# A minibinder against bacterial ribulose-phosphate 3-epimerase

The starting design is a 94-residue minibinder that meets its target, a bacterial ribulose-phosphate 3-epimerase, with both strands and helices. None of these binders has been made or tested; all structures and binding effects are predictions.

Target sequence: MHVEVCPHLQRTLASIRELVGRRGSPVKAGAALNPATAPATIEWVKDDLDLVLVMSVNPGFGGQKFIPAVYPKIRQIRTMLGARGIDVSIDGGVKIEHARPLAEHGASILVAGSAVFEAQDPAKAIRELRAAAELGR

Starting binder: SPPPRRPAIGLALPELGFSVPHVDNEPFLLAARERRKAAARELRGLSEEERARVLARRLAEIREDARRLGVRRFDVILNPRGSPEVRRLSVDVS

Computed backbone of the complex, before any changes:
Amino acid sequence: MHVEVCPHLQRTLASIRELVGRRGSPVKAGAALNPATAPATIEWVKDDLDLVLVMSVNPGFGGQKFIPAVYPKIRQIRTMLGARGIDVSIDGGVKIEHARPLAEHGASILVAGSAVFEAQDPAKAIRELRAAAELGR
Amino acid sequence: SPPPRRPAIGLALPELGFSVPHVDNEPFLLAARERRKAAARELRGLSEEERARVLARRLAEIREDARRLGVRRFDVILNPRGSPEVRRLSVDVS
């Protein structure tokens, strides 16, 4: 992905490096796919990616529901990536009932927000998400 | 190829435009949740440059939580809302 399309991201990275030093590994590139964005958009850059982020809600809308059309999309992305060891992350409306099928279709990072923040017992919510994702391995 | 690792559970910090994935340390993820709540209040009305400095400071605090909780390394996934660009930064904890 091209840094010049998001100057805000470059400024954020510069500030991080100033305050925490260079104790991490090199910054790695990823691509984000909004729900309407086809997996084919990453075909020409997949050898340059460390991460593919698949949004399971449309950005900018609060309280959005998880979009189940993401499941075949994740499988297609995983097939396109082959043995490259690139993480596929899913973000948006992820709840416990989604964790197993997300993992089954090839997701390797499940990002939770309200499922953890708004739970009565957030630690239990994390454990349940992890247990459900393990069933999809 | 090697068996797939257990999927990581990450925590969204949408006010900061990033997530913090970590597989096996629930106390660390919960501490990051509390840092997100504090950051959300602080970010109101700030310029883009001021927001970047707050983000970096809050990330340094999350790194200190990681050190205290025995987490040697964690990732930050930076994705400004609506951007097709993502950056992944691994943070080593001394």

The binder's first strand pairs with the target backbone at S108, L110 and A112, and its fourth strand pairs at K28 and G30. Its first helix lies against target F117 and the stretch from P122 to R127, while its second follows the target helix from H8 to V20.

Every mutation below is in the binder. Each mutant is compared with the working design, the best one so far, which stays in place unless a mutant is adopted.

## The helices and the loop after the first strand

What is the expected binding outcome of E26->R/A60->L?

Prediction: Probably diminished binding. In the first helix, E26 forms a salt bridge with target R127, whereas arginine pairs with target D121 and touches A123. In the second helix, A60 only grazes target V20, and leucine reaches L19. A positive charge may sit poorly near target R127, but either mutation could be responsible.

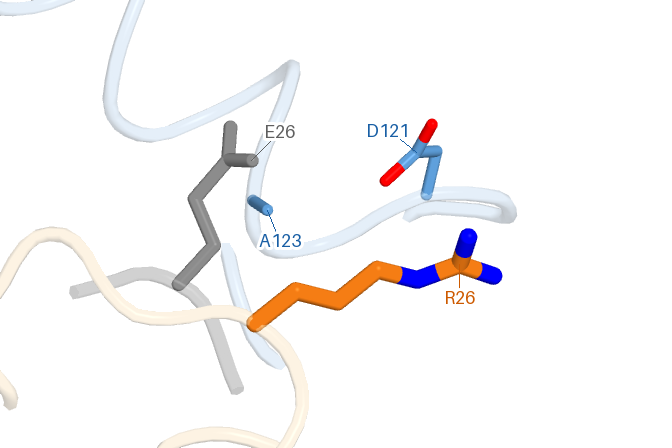
E26->R near target D121 and A123, with the old binder laid onto the new pose, the old side chain gray, the new one orange and target residues blue. Throughout, dashed lines are the polar contacts of just the one model drawn; the text follows the consensus of the predictions, so the two can differ.

Is L13->V/S19->E a poorer binder than the working design?

Prediction: Yes, far poorer, and its position on the target is uncertain. Binder L13, in the loop after the first strand, brushes target F117, and S19 in the second strand rests against V111. Putting a charge against that nonpolar valine is a plausible cost.

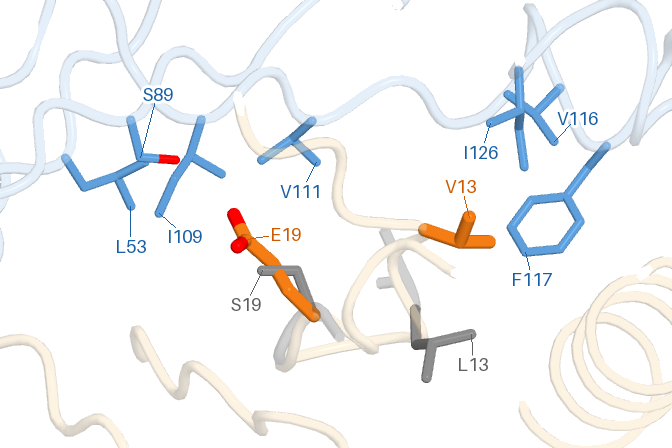
S19->E and L13->V among target residues including I109, V111, V116 and F117.

Does L13->P/E48->D/D92->T disrupt association with the target?

Prediction: Yes, severely, leaving no dependable binding mode. Besides binder L13, this replaces E48, which hydrogen-bonds to target H8 from the second helix, and D92, which touches target R23 from the fourth strand. Proline restricts the backbone and aspartate shortens the reach toward H8, but their effects cannot be separated.

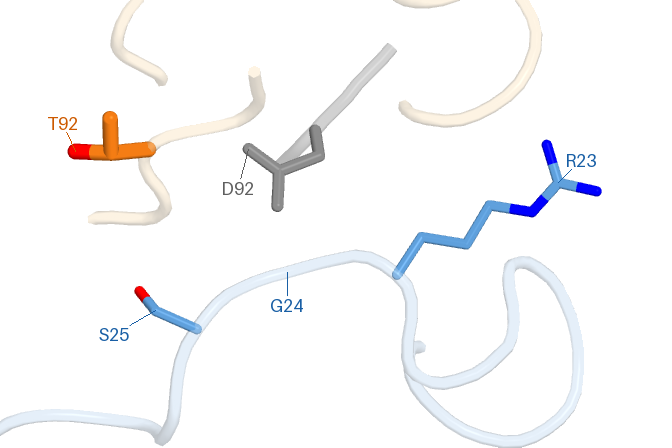
D92->T near target R23, G24 and S25, with the mutant laid onto the earlier pose.

## The first helix and the fourth strand's surroundings

Is L29->F/S83->I likely to harm binding?

Prediction: Yes, likely very harmful, with no reliable placement. Binder L29 sits against target I126, and loop residue S83 lightly touches target C6 and A32. Both replacements are bulkier, so crowding is a possible explanation.

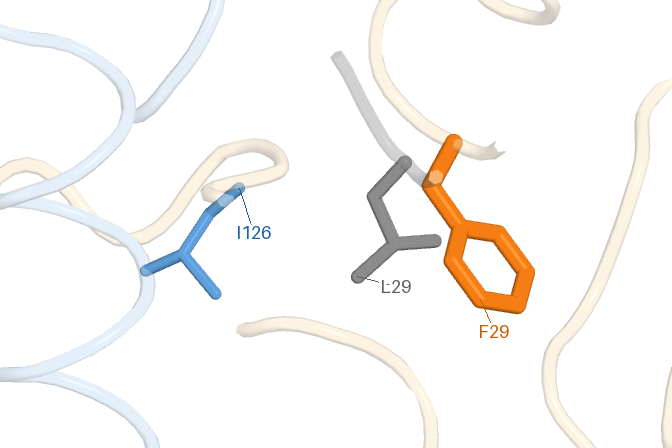
L29->F beside target I126, with the mutant laid onto the earlier pose.

What happens to binding with L30->Y/N79->E/V91->T?

Prediction: A large reduction, and the complex is uncertain. Binder L30 leans on target P122 and A123, loop residue N79 touches L53, and V91 has no consistent partner. Tyrosine may be too large for its niche, and glutamate would bring a charge to a nonpolar surface.

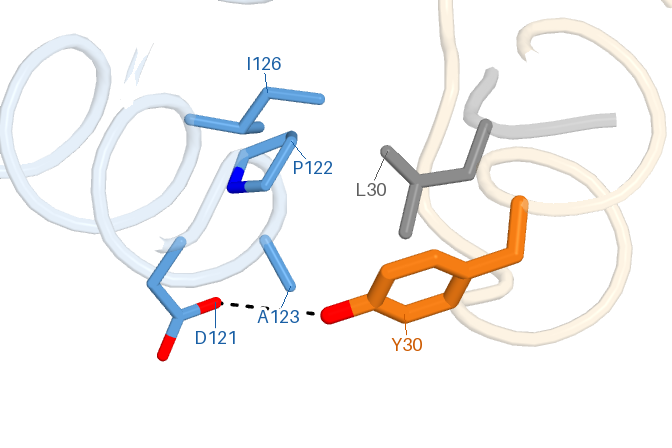
L30->Y near target D121, P122, A123 and I126.

## The paired strands and neighboring loops

After L13->Q/R73->A, does binding go down?

Prediction: Yes, it drops sharply, and the binder cannot be placed with confidence. Binder L13 only skims target F117, as R73 in the third strand does target S25, so lost contacts explain little. Valine, proline and glutamine at binder position 13 have all accompanied large predicted losses. The leucine may help shape the binder, though it is never changed alone.

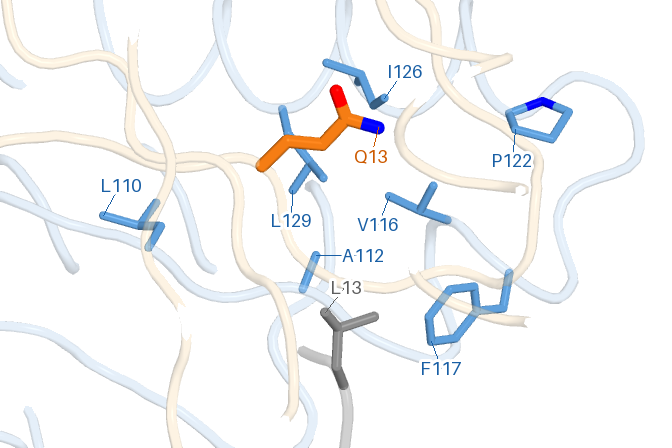
L13->Q near target A112, V116 and F117, with the mutant laid onto the earlier pose.

How is binding expected to respond to A8->L/S90->M/D92->S?

Prediction: Probably greatly diminished binding, with no trustworthy pose. Binder A8 makes backbone hydrogen bonds to target S108 and L110, S90 bonds to S25, and D92 touches R23. Larger side chains could interfere with strand pairing, but the cause is unresolved.

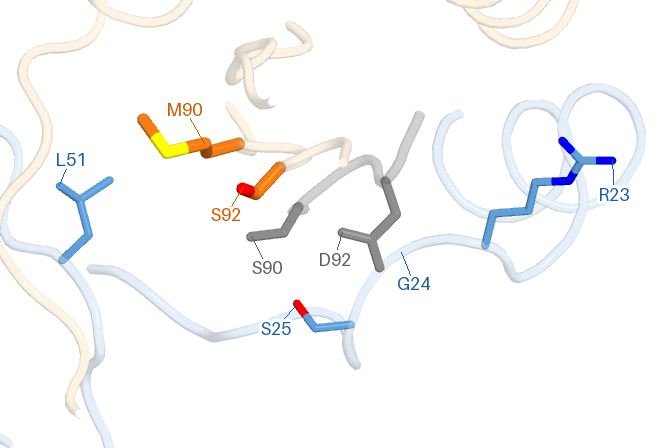
S90->M and D92->S near target R23, G24 and S25, with the mutant laid onto the earlier pose.

Is I9->E/R81->D a weaker binder than the working design?

Prediction: Yes, much weaker, and no clear arrangement emerges. Binder I9 nestles against target L110, L129 and R130, while loop residue R81 makes only glancing contact with G60. Burying a carboxylate between leucines is usually costly, which makes I9->E the likelier cause.

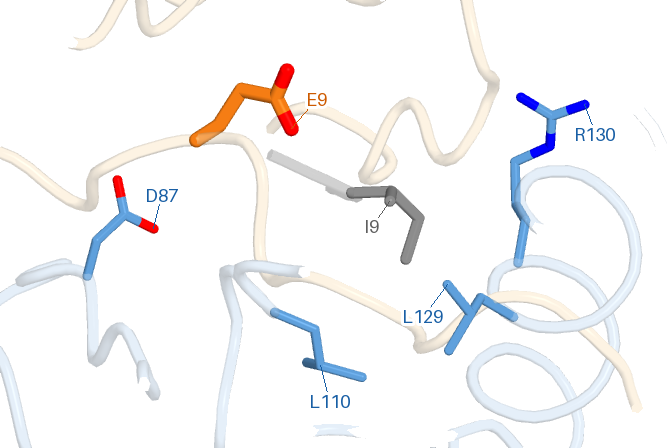
I9->E near target L110, L129 and R130, with the mutant laid onto the earlier pose.

## The fourth strand and the flanking helices

Does F18->M/L89->M disrupt association with the target?

Prediction: No, association is promoted. Position 18 in the second strand has no stable target contact with either residue. In the fourth strand, L89 only brushes target I16, S25 and V27, whereas methionine settles against I16 and V27. Its long, flexible side chain may fit this nonpolar patch better, though F18->M could contribute through the binder's fold. Both mutations enter the working design.

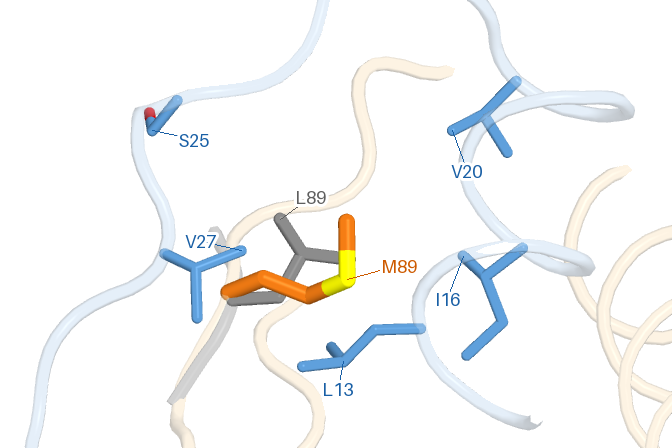
L89->M among target L13, I16, V20, S25 and V27.

Is E48->I/S90->F likely to hurt binding?

Prediction: Yes, likely harmful. Isoleucine keeps the contact of E48 with target H8 and adds R11. Binder S90 now only grazes target G24 and S25, and F90 hydrogen-bonds to S25 through its backbone. However, binder L78 loses target I16, V86 loses L51, and M89 loses V27. These nonpolar losses may outweigh the local gains.

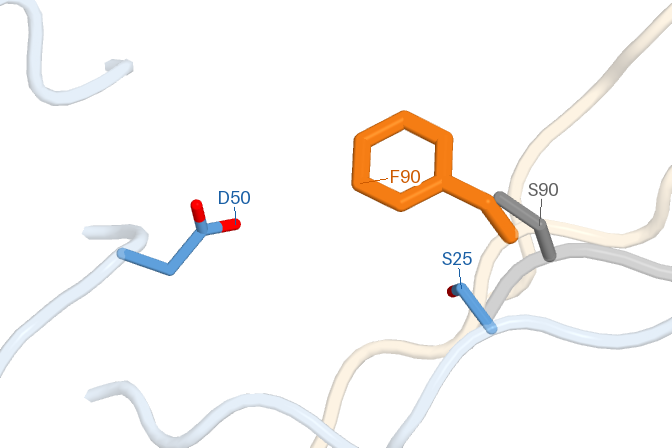
S90->F near target S25 and D50.

What is the binding outcome of L30->I/N79->H/R87->K?

Prediction: An improvement. Binder L30 touches target P122, and isoleucine adds I126. Where N79 meets only target L53, the histidine ring also reaches A32 and M55. Lysine at 87 keeps arginine's contacts with target L9, L13 and V27. Broader packing plausibly outweighs the loss of binder E26's salt bridge to target R127, although no single mutation can be credited. All three are carried forward.

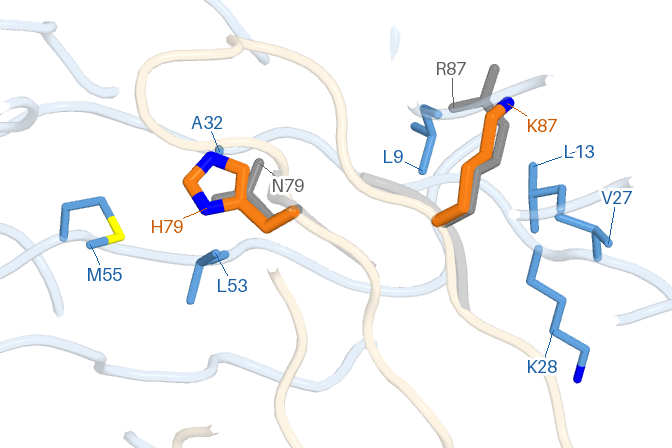
R87->K and N79->H with target residues including L9, L13, V27, A32, L53 and M55.

With L29->R/M89->L, does binding fall?

Prediction: Yes, steeply, and the pose becomes uncertain. Binder L29 contacts target I126, and M89 contacts I16. Leucine at 89 is compatible with a defined pose in the starting design, so suspicion falls mainly on arginine, a charged residue facing nonpolar I126.

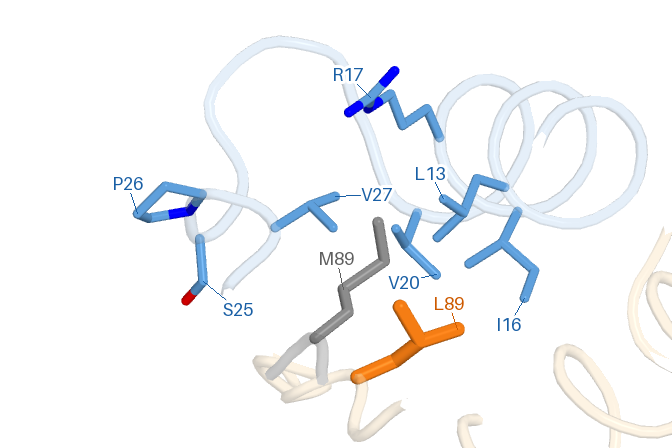
M89->L near target I16, V20 and V27, with the mutant laid onto the earlier pose.

## Around the first strand and the helices

What binding outcome is expected from P7->S/P14->R/D24->N?

Prediction: Probably much diminished binding, despite new contacts from these loop positions. R14 gains a salt bridge to target D91, contact with V111 and a backbone bond to A112, while N24 hydrogen-bonds to R130. But P7 rests on target A133 and R137, and serine merely grazes R137. Nearby, binder R6 loses its salt bridge to target E134, A8 its backbone bond to S108, and I9 its contact with R130. Removing the prolines may loosen the first strand.

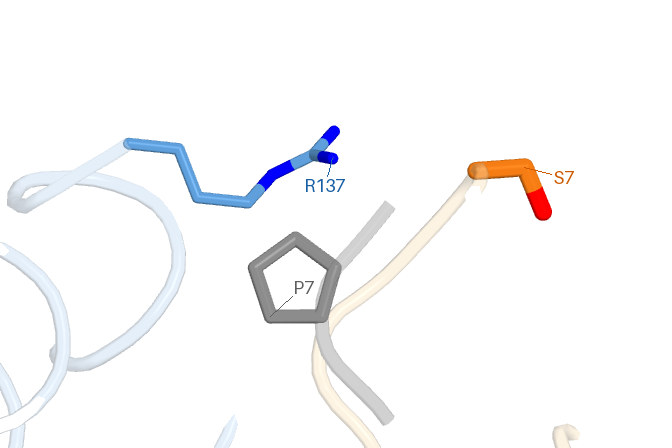
P7->S near target R137, with the old binder laid onto the new pose.

Does A12->I/E26->D bind more poorly than the working design?

Prediction: Yes, far more poorly, with no convincing pose. Binder A12 pairs with the backbone of target A112, where a branched side chain may not fit. E26 currently touches target A123, I126 and R127 and forms a salt bridge with R130. Aspartate keeps the charge but may lack the reach.

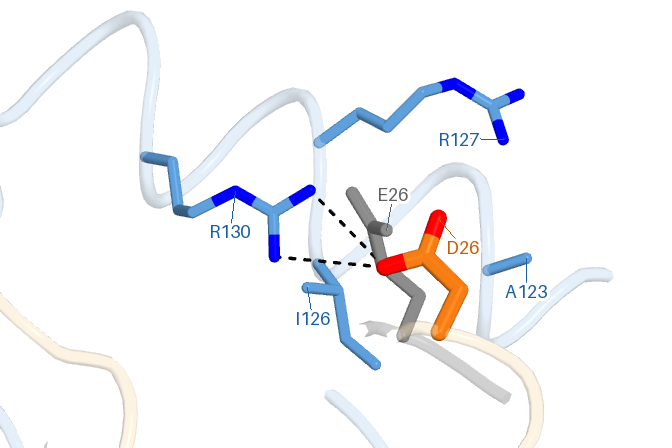
E26->D near target A123, I126, R127 and R130.

Does R6->Q/D24->L/E48->R disturb association with the target?

Prediction: Yes, association is weakened. Glutamine gives up the salt bridge between binder R6 and target E134, touching R137 instead. L24 loses aspartate's faint contact with target R130, and R48 still touches H8 but lacks glutamate's hydrogen bond. Binder E26 also loses its bridge to R130. Together, these polar losses could account for the decline.

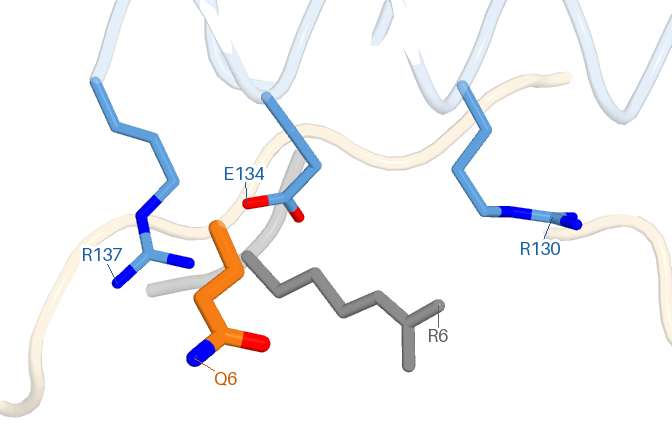
R6->Q near target R130, E134 and R137.

Is A12->S/R36->M likely to be harmful to binding?

Prediction: No, likely beneficial. Serine preserves the backbone bond to target A112, and methionine, like R36 in the first helix, lies against F117. Elsewhere, binder L13 gains contact with target F117 and P7 with S108. Binder E26 regains its bridge to R127 but loses I126, and E85 loses target L9. An uncharged side chain may suit the F117 ring better, but the unchanged local contacts leave the reason open. Both mutations are kept.

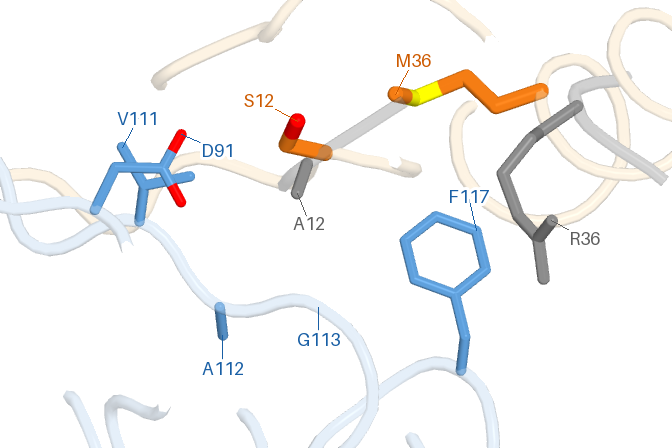
A12->S and R36->M near target D91, V111, A112, G113 and F117.

## What this target wants from a binder

The best design carries A12->S/F18->M/L30->I/R36->M/N79->H/R87->K/L89->M. It is predicted to bind far better than the starting design, and its interface is modelled with confidence.

Final binder: SPPPRRPAIGLSLPELGMSVPHVDNEPFLIAARERMKAAARELRGLSEEERARVLARRLAEIREDARRLGVRRFDVILHPRGSPEVKRMSVDVS

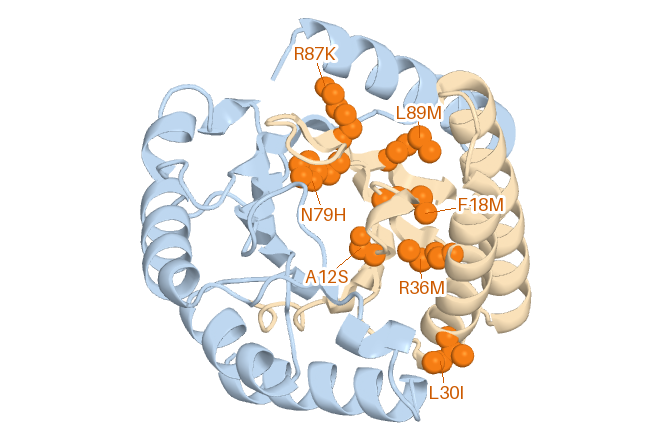
The whole final complex, with the target pale blue, the binder pale orange and side chains that differ from the start as orange spheres.

The predictions favor backbone pairing on both sides: binder positions 8, 10 and 12 with target S108, L110 and A112, and positions 84, 86 and 88 with target A32, G30 and K28. Side chains at 8, 10 and 12 stay small.

Around these strands, they favor well-fitted nonpolar side chains. Binder I9 meets target L110 and L129; L11, L13 and M36 gather at F117; and L29 and I30 cover I126. On the other side, binder L78 and M89 meet target I16, V86 touches L51 and L53, and the H79 ring spans A32, L53 and M55. At the edges, the favored design keeps binder R6 paired with target E134, E26 with R127, and E48 beside H8.

The predictions argue against charges at binder positions 9, 19 and 29, aromatic bulk at 29 and 30, and replacing L13 or the prolines flanking the first strand. These warnings are inferences, since each comes from mutants with several changes. New contacts can also accompany weaker predicted binding when established ones are lost.